Side-chain recognition between a minibinder and an E2 enzyme

The target was a metazoan N-terminal E2 ubiquitin-conjugating enzyme, or a domain of it: MFQPWQKRLMKEIKLLVTEPPKGVQLLEPPMTSDLRSLNITLFGAPNTLYDGEHFELQFQFNEHYPFHCPQVTFIGDNIPIHPHVYSNGHICLSTLSDDWTPALSISAICLSILSMLSSCKKKERPRDNAIYVKTCNKNPNKTHWWFHDDKI

The starting design was a minibinder of 81 residues: SRFERAYERLVRAAEERDPGRERRERRELARAARAEAREVRASGFPERVKRFLLRFLEQFPTAPIGSVIYGYALFRLVAAN

The site combined a helical stretch of the target, from M10 to T18, with the following loop, the segment from M31 to L35, and F2 near the N-terminus. Much of it was nonpolar, although K14 and E28 brought charge. Binder helix 3 ran past target V17, P29 and M31, while helix 4 faced F2, M10 and K14. All structures and binding effects were predicted by computation, and none was measured. Each variant was made from the best design so far, the parent, and compared with it.

Q59L, in helix 3, came out ahead in the prediction and was kept. Glutamine had hydrogen-bonded to target E28 and rested against M31. Leucine retained only the M31 contact, and binder I69 lost touch with target F2. A nonpolar neighbour for the methionine may have been worth more than a hydrogen bond that water could replace.

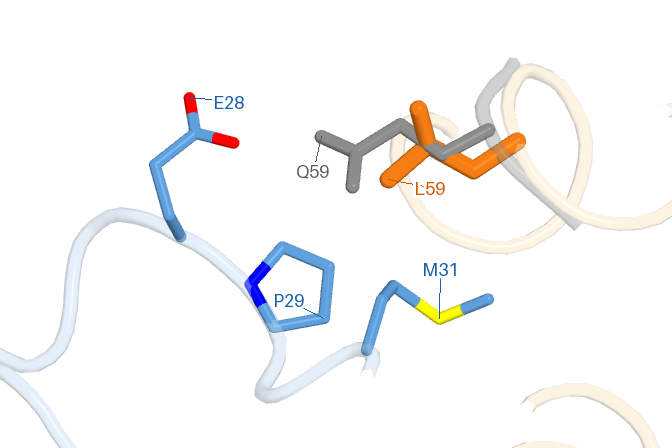
Q59L with target E28, P29 and M31, showing the old side chain in gray, the new one in orange and target residues in blue. Only one of the repeated predictions is pictured each time, with dashes for its possible hydrogen bonds; the text follows the consensus of the predictions, so the two can differ.

With R48M, predicted affinity fell sharply, and the parent stood. This helix 3 arginine had hydrogen-bonded to the backbone of target T18 and leaned on P20. The variant could not be placed reliably, perhaps because methionine has no side-chain donor for a backbone carbonyl.

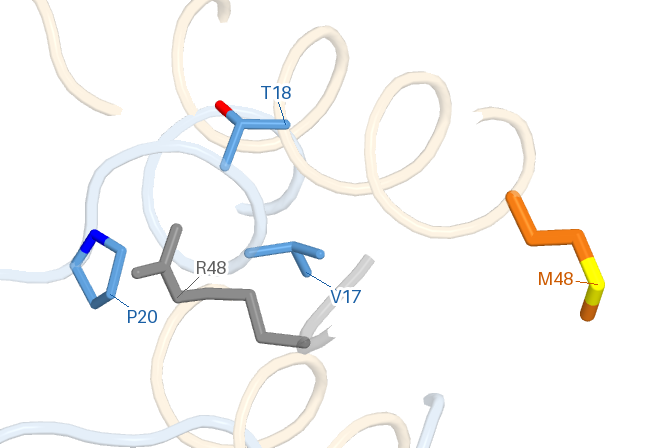
R48M laid onto the parent's pose, with target V17, T18 and P20.

The pair L59E and L77F was far inferior by the score and was dropped. The leucines had covered target M31 from helix 3 and target M10 and K14 from helix 4, and no dependable pose remained. A carboxylate near target E28 or an oversized ring could have been responsible, but the effects were not separable.

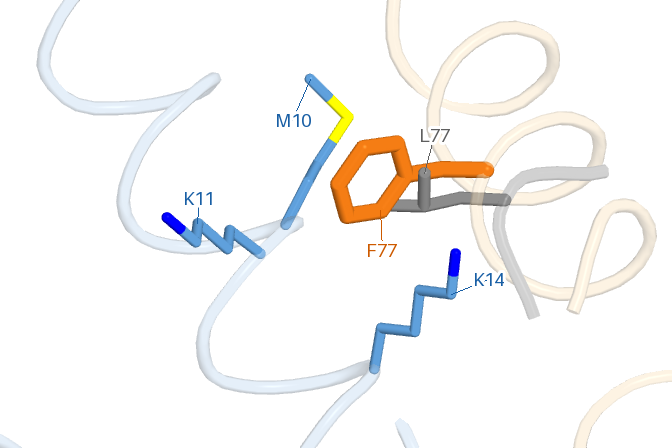
L77F beside target M10, K11 and K14.

R55F, in helix 3, was predicted to diminish binding greatly. Arginine had formed a salt bridge with target E28 while lying against P29. The variant's pose was uncertain, but loss of the charge pair was a likely cause.

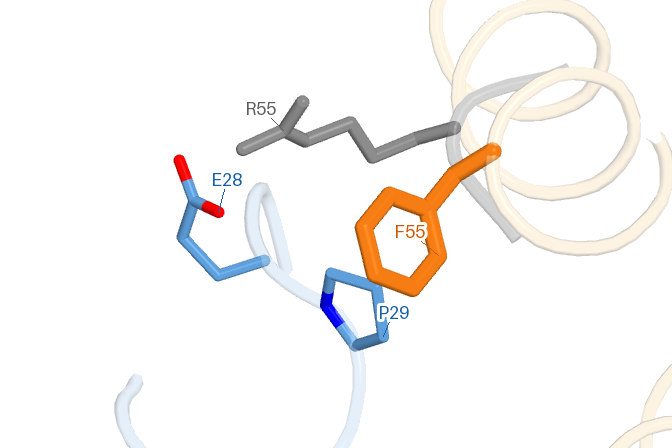
R55F with target E28 and P29.

R55Y came out far behind in the prediction, so arginine stayed. Again no convincing complex emerged. Tyrosine can donate a hydrogen bond, but its neutral hydroxyl was apparently no substitute for a flexible cation opposite target E28.

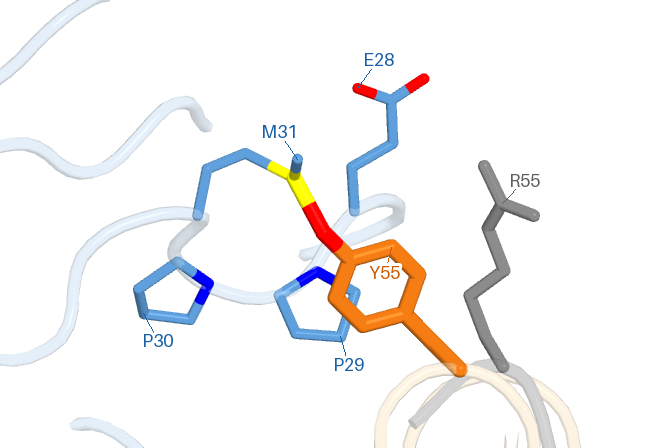
R55Y alongside target E28 through M31.

A73F, in helix 4, lowered predicted affinity and was not kept. Both side chains touched target F2. Binder I69 regained its F2 contact, but binder F60 lost its packing against target M31, and binder S67 its hydrogen bond to that residue's backbone. Accommodating the ring may have disturbed the fit around M31.

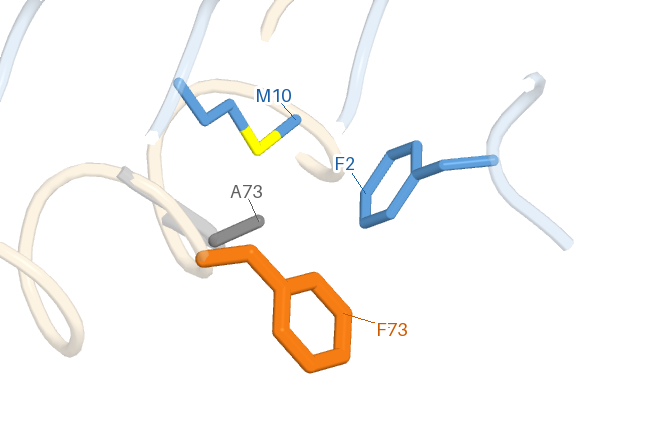
A73F near target F2 and M10.

Y70L, in the same helix, was predicted to boost binding and joined Q59L in the parent. Tyrosine had contacted target F2, S33, D34 and L35 and hydrogen-bonded to Q6. Leucine kept F2, D34 and L35, while binder S67 traded its bond to the target M31 backbone for contact with T32. The smaller side chain possibly fitted well enough to outweigh the lost polar interactions.

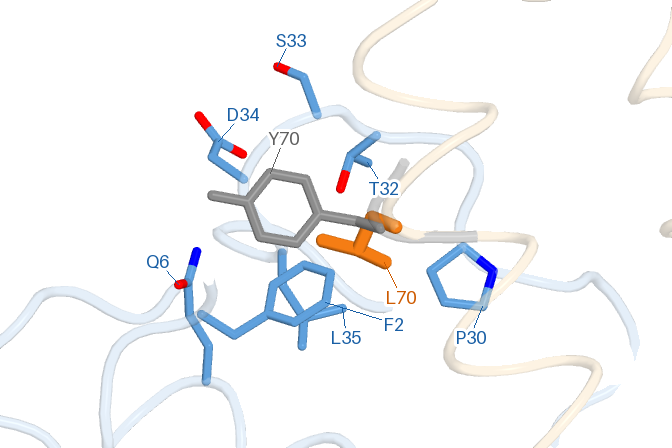
Y70L among target F2, Q6, S33, D34 and L35.

V49Y proved far inferior by the score, and valine was retained. Either residue at this helix 3 position lay against target T18, so the contacts did not explain the loss. Tyrosine may simply have been too bulky.

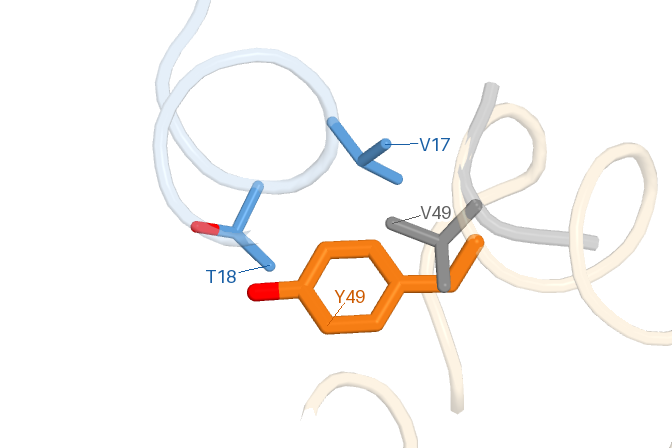
V49Y opposite target V17 and T18.

R48L sent predicted affinity steeply down and was discarded. In the parent, arginine had bonded to the backbone of target V17 and T18 and touched P20, whereas leucine left the binding mode unresolved. Together with R48M, this suggested that carbonyls at the end of the target helix needed a donor, which nonpolar packing could not supply.

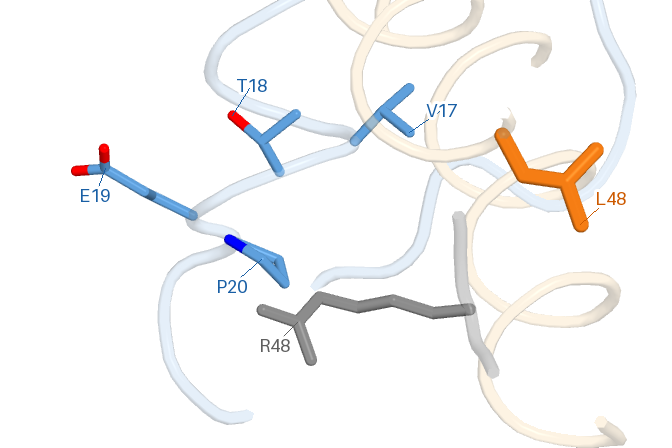
R48L superimposed on the parent's pose, with target V17 through P20.

L77E left predicted affinity about level, and the parent kept its leucine. That helix 4 residue had reached target M10 and K14, whereas glutamate met only K14. Elsewhere, binder L70 picked up target M10 and S33, and binder V49 added target V17. These gains, or attraction to the lysine, may have offset the lost packing.

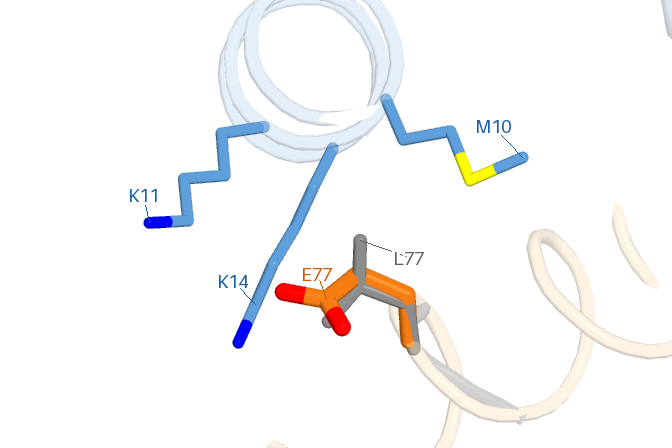
L77E with target M10, K11 and K14.

A80S, at the end of helix 4, was superior by the score and was carried forward. Alanine had made no consistent contact, and serine only grazed target K14. So marginal an interaction did not account for the gain.

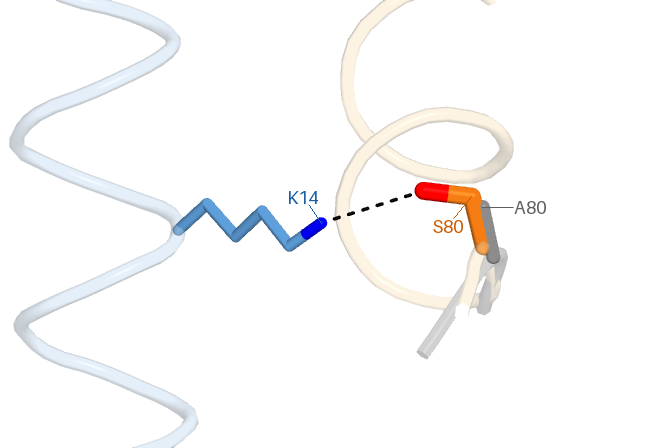
A80S and target K14.

L70F came out behind in the prediction and was set aside. Phenylalanine preserved leucine's contacts with target F2, M10 and L35 but lost D34. Since leucine had also outranked tyrosine, this position seemed to suit a branched aliphatic group better than a flat ring.

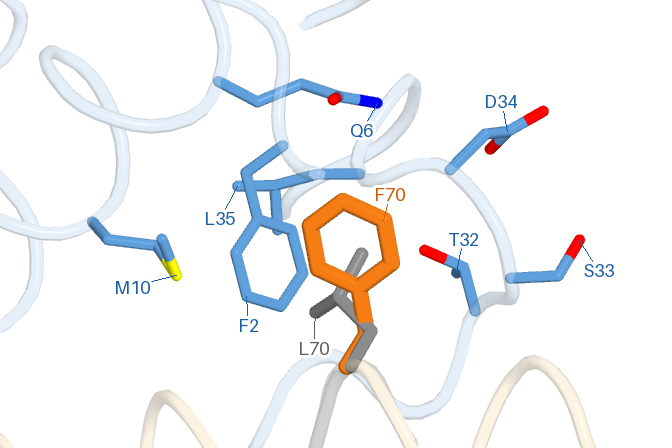
L70F amid target F2, M10, D34 and L35.

Predicted affinity fell with L59V, leaving the parent unchanged. Valine still met target M31, but the neighbouring binder F60 no longer did. Shorter than leucine and less favourable in a helix, valine may have loosened the cluster around the methionine.

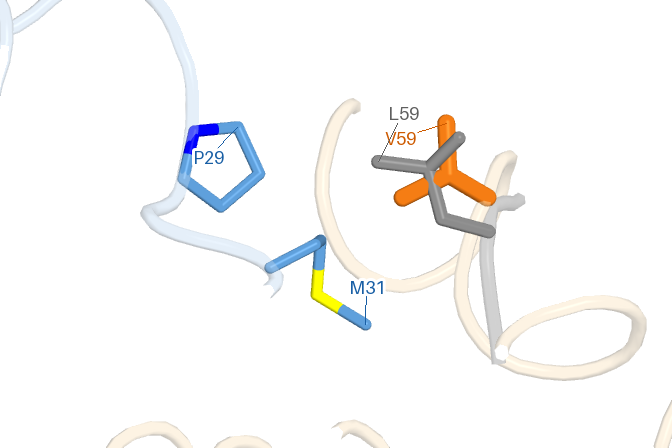
L59V next to target P29 and M31.

V78D, in helix 4, was predicted to diminish binding severely and was rejected. Valine had rested against target K14, which aspartate scarcely reached. Binder V49, F60 and L77 lost target T18, M31 and M10, respectively, although binder I69 gained target F2 and the binder A73 backbone bonded to K14. Lysine has a long hydrocarbon stem, and an opposite charge apparently could not make up for nonpolar contact with it.

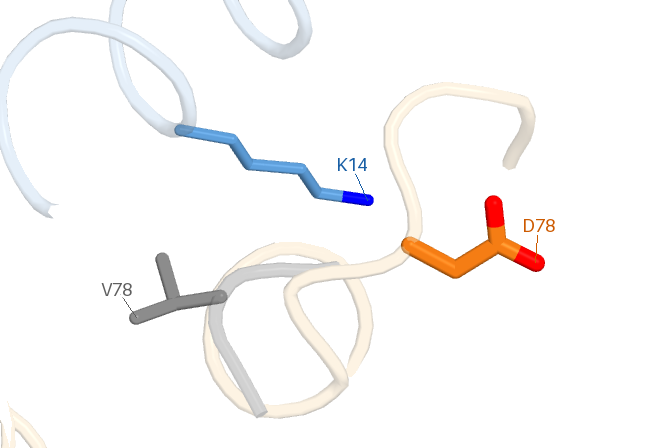
V78D and target K14, with the parent laid onto the variant's pose.

A73L finished far behind in the prediction, so alanine remained. Leucine failed to hold alanine's contact with target F2 or to settle on another. Binder R55 also lost packing against target E28, as did binder S67 against target M31 and T32. As with phenylalanine, extra volume here probably shifted the binder.

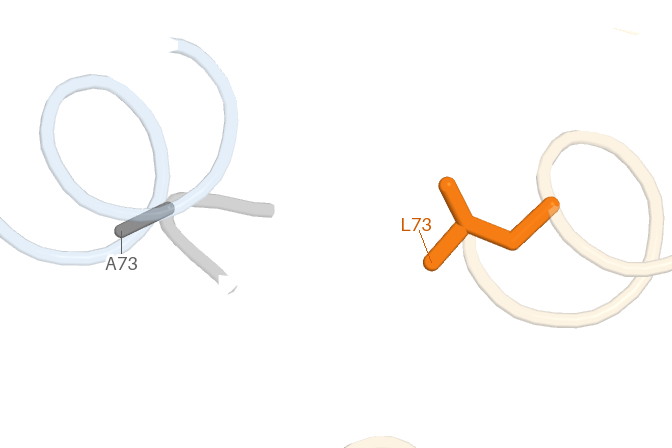
A73L with the parent laid onto the variant's pose and no target residue near enough to draw.

Combining R48Y with S67L caused a large fall in predicted affinity, and neither edit was kept. Arginine had bonded to the backbone of target V17 and T18, and the helix 4 serine had touched target M31 and T32. The variant had no trustworthy pose. Earlier replacements made the loss of arginine a sufficient suspect, leaving the effect of S67L unknown.

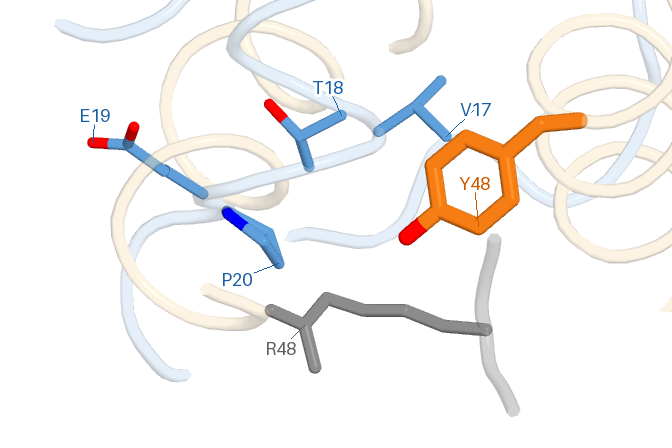
R48Y laid onto the parent's pose, beside target V17 through P20.

N81E was roughly equal to the parent by the score and was not adopted. The binder's terminal asparagine had only brushed target K14, and glutamate found no lasting partner. A loosely engaged chain end presumably had little to lose.

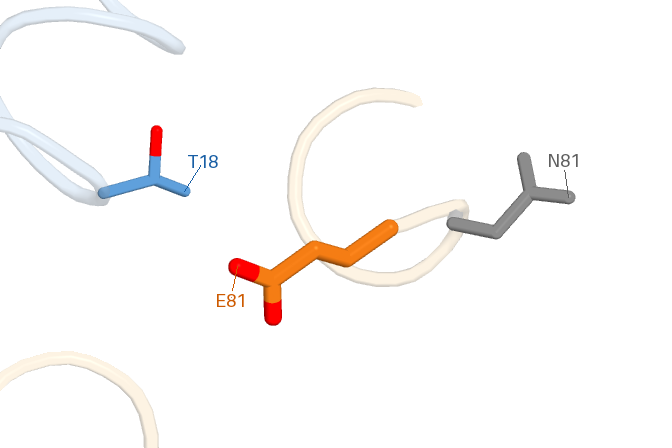
N81E with target T18.

R55Y together with L74F was far inferior by the score, and the parent stood. Arginine had paired with target E28, while the helix 4 leucine had nestled among target M10, I13 and P30. No reliable placement was found for the variant. R55Y alone had been very costly in an earlier parent, so the result said little about L74F.

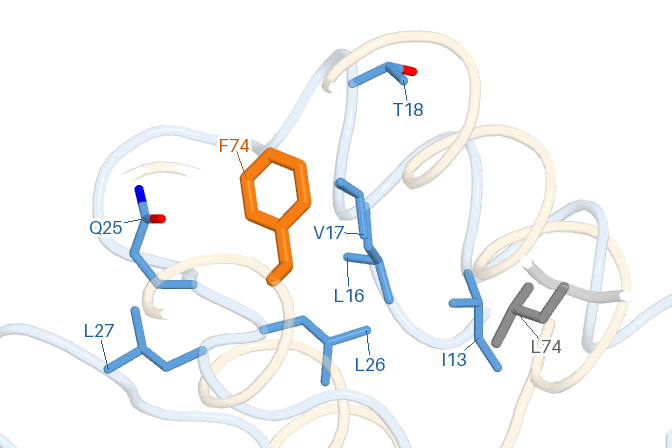
L74F superimposed on the parent's pose, with target residues including I13, V17 and L26.

F56I and F60M, made together in helix 3, came out ahead in the prediction and were both kept. Like the rings they replaced, isoleucine contacted target P29 and M31, and methionine contacted M31. Binder S67 recovered its bond to the target M31 backbone while giving up T32, and binder L70 now reached M31 too. Slimmer side chains may have let both helices close around that residue, though neither edit could be credited alone.

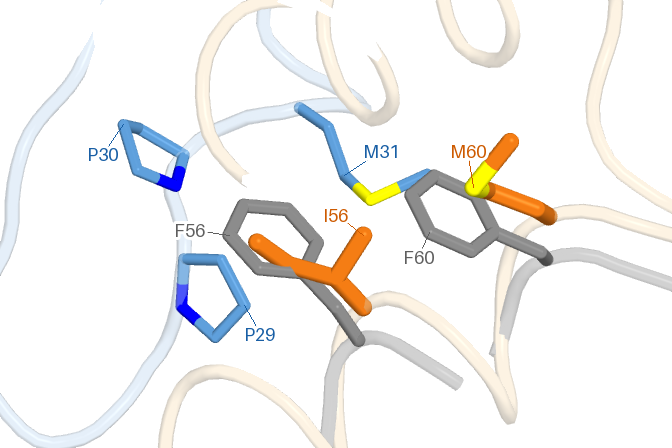
F56I and F60M with target P29, P30 and M31.

The best design carried F56I, Q59L, F60M, Y70L and A80S, had a confidently modelled interface, and came out far ahead of the start in the prediction: SRFERAYERLVRAAEERDPGRERRERRELARAARAEAREVRASGFPERVKRFLLRILELMPTAPIGSVILGYALFRLVASN

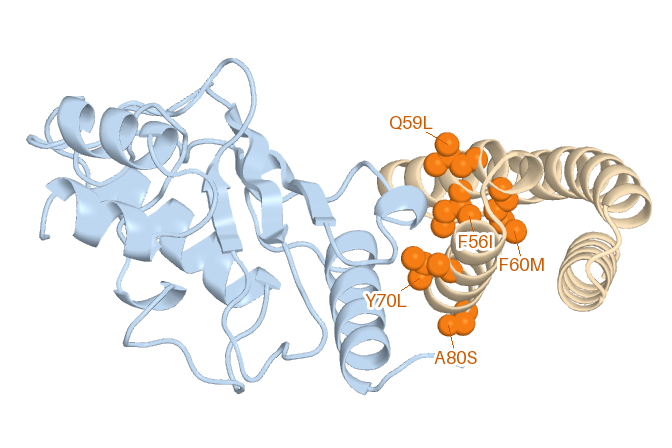
The final complex, with the target in pale blue, the binder in pale orange and side chains that differ from the start as orange spheres.

For this target, the predictions favoured a nonpolar binder face secured by two arginines, R48 for the backbone of target V17 and T18, and R55 for the charge of target E28. Every variant lacking either fell far behind. Between them, binder V49 and F52 covered target V17 and its surroundings. Target M31 was best served by the nonaromatic, hydrophobic set of binder I56, L59 and M60, with S67 bonding to its backbone. On helix 4, the preferred arrangement was leucine at 70, a small alanine at 73 opposite target F2, and L74 against target M10, I13 and P30.

Binder positions 77 and 81 tolerated glutamate without predicted benefit, and serine was favoured at 80 for no evident structural reason. The predictions argued against bulky replacements at 49 and 73, aromatic rings at 70, shortening L59 to valine, and aspartate at 78, even with a target lysine nearby.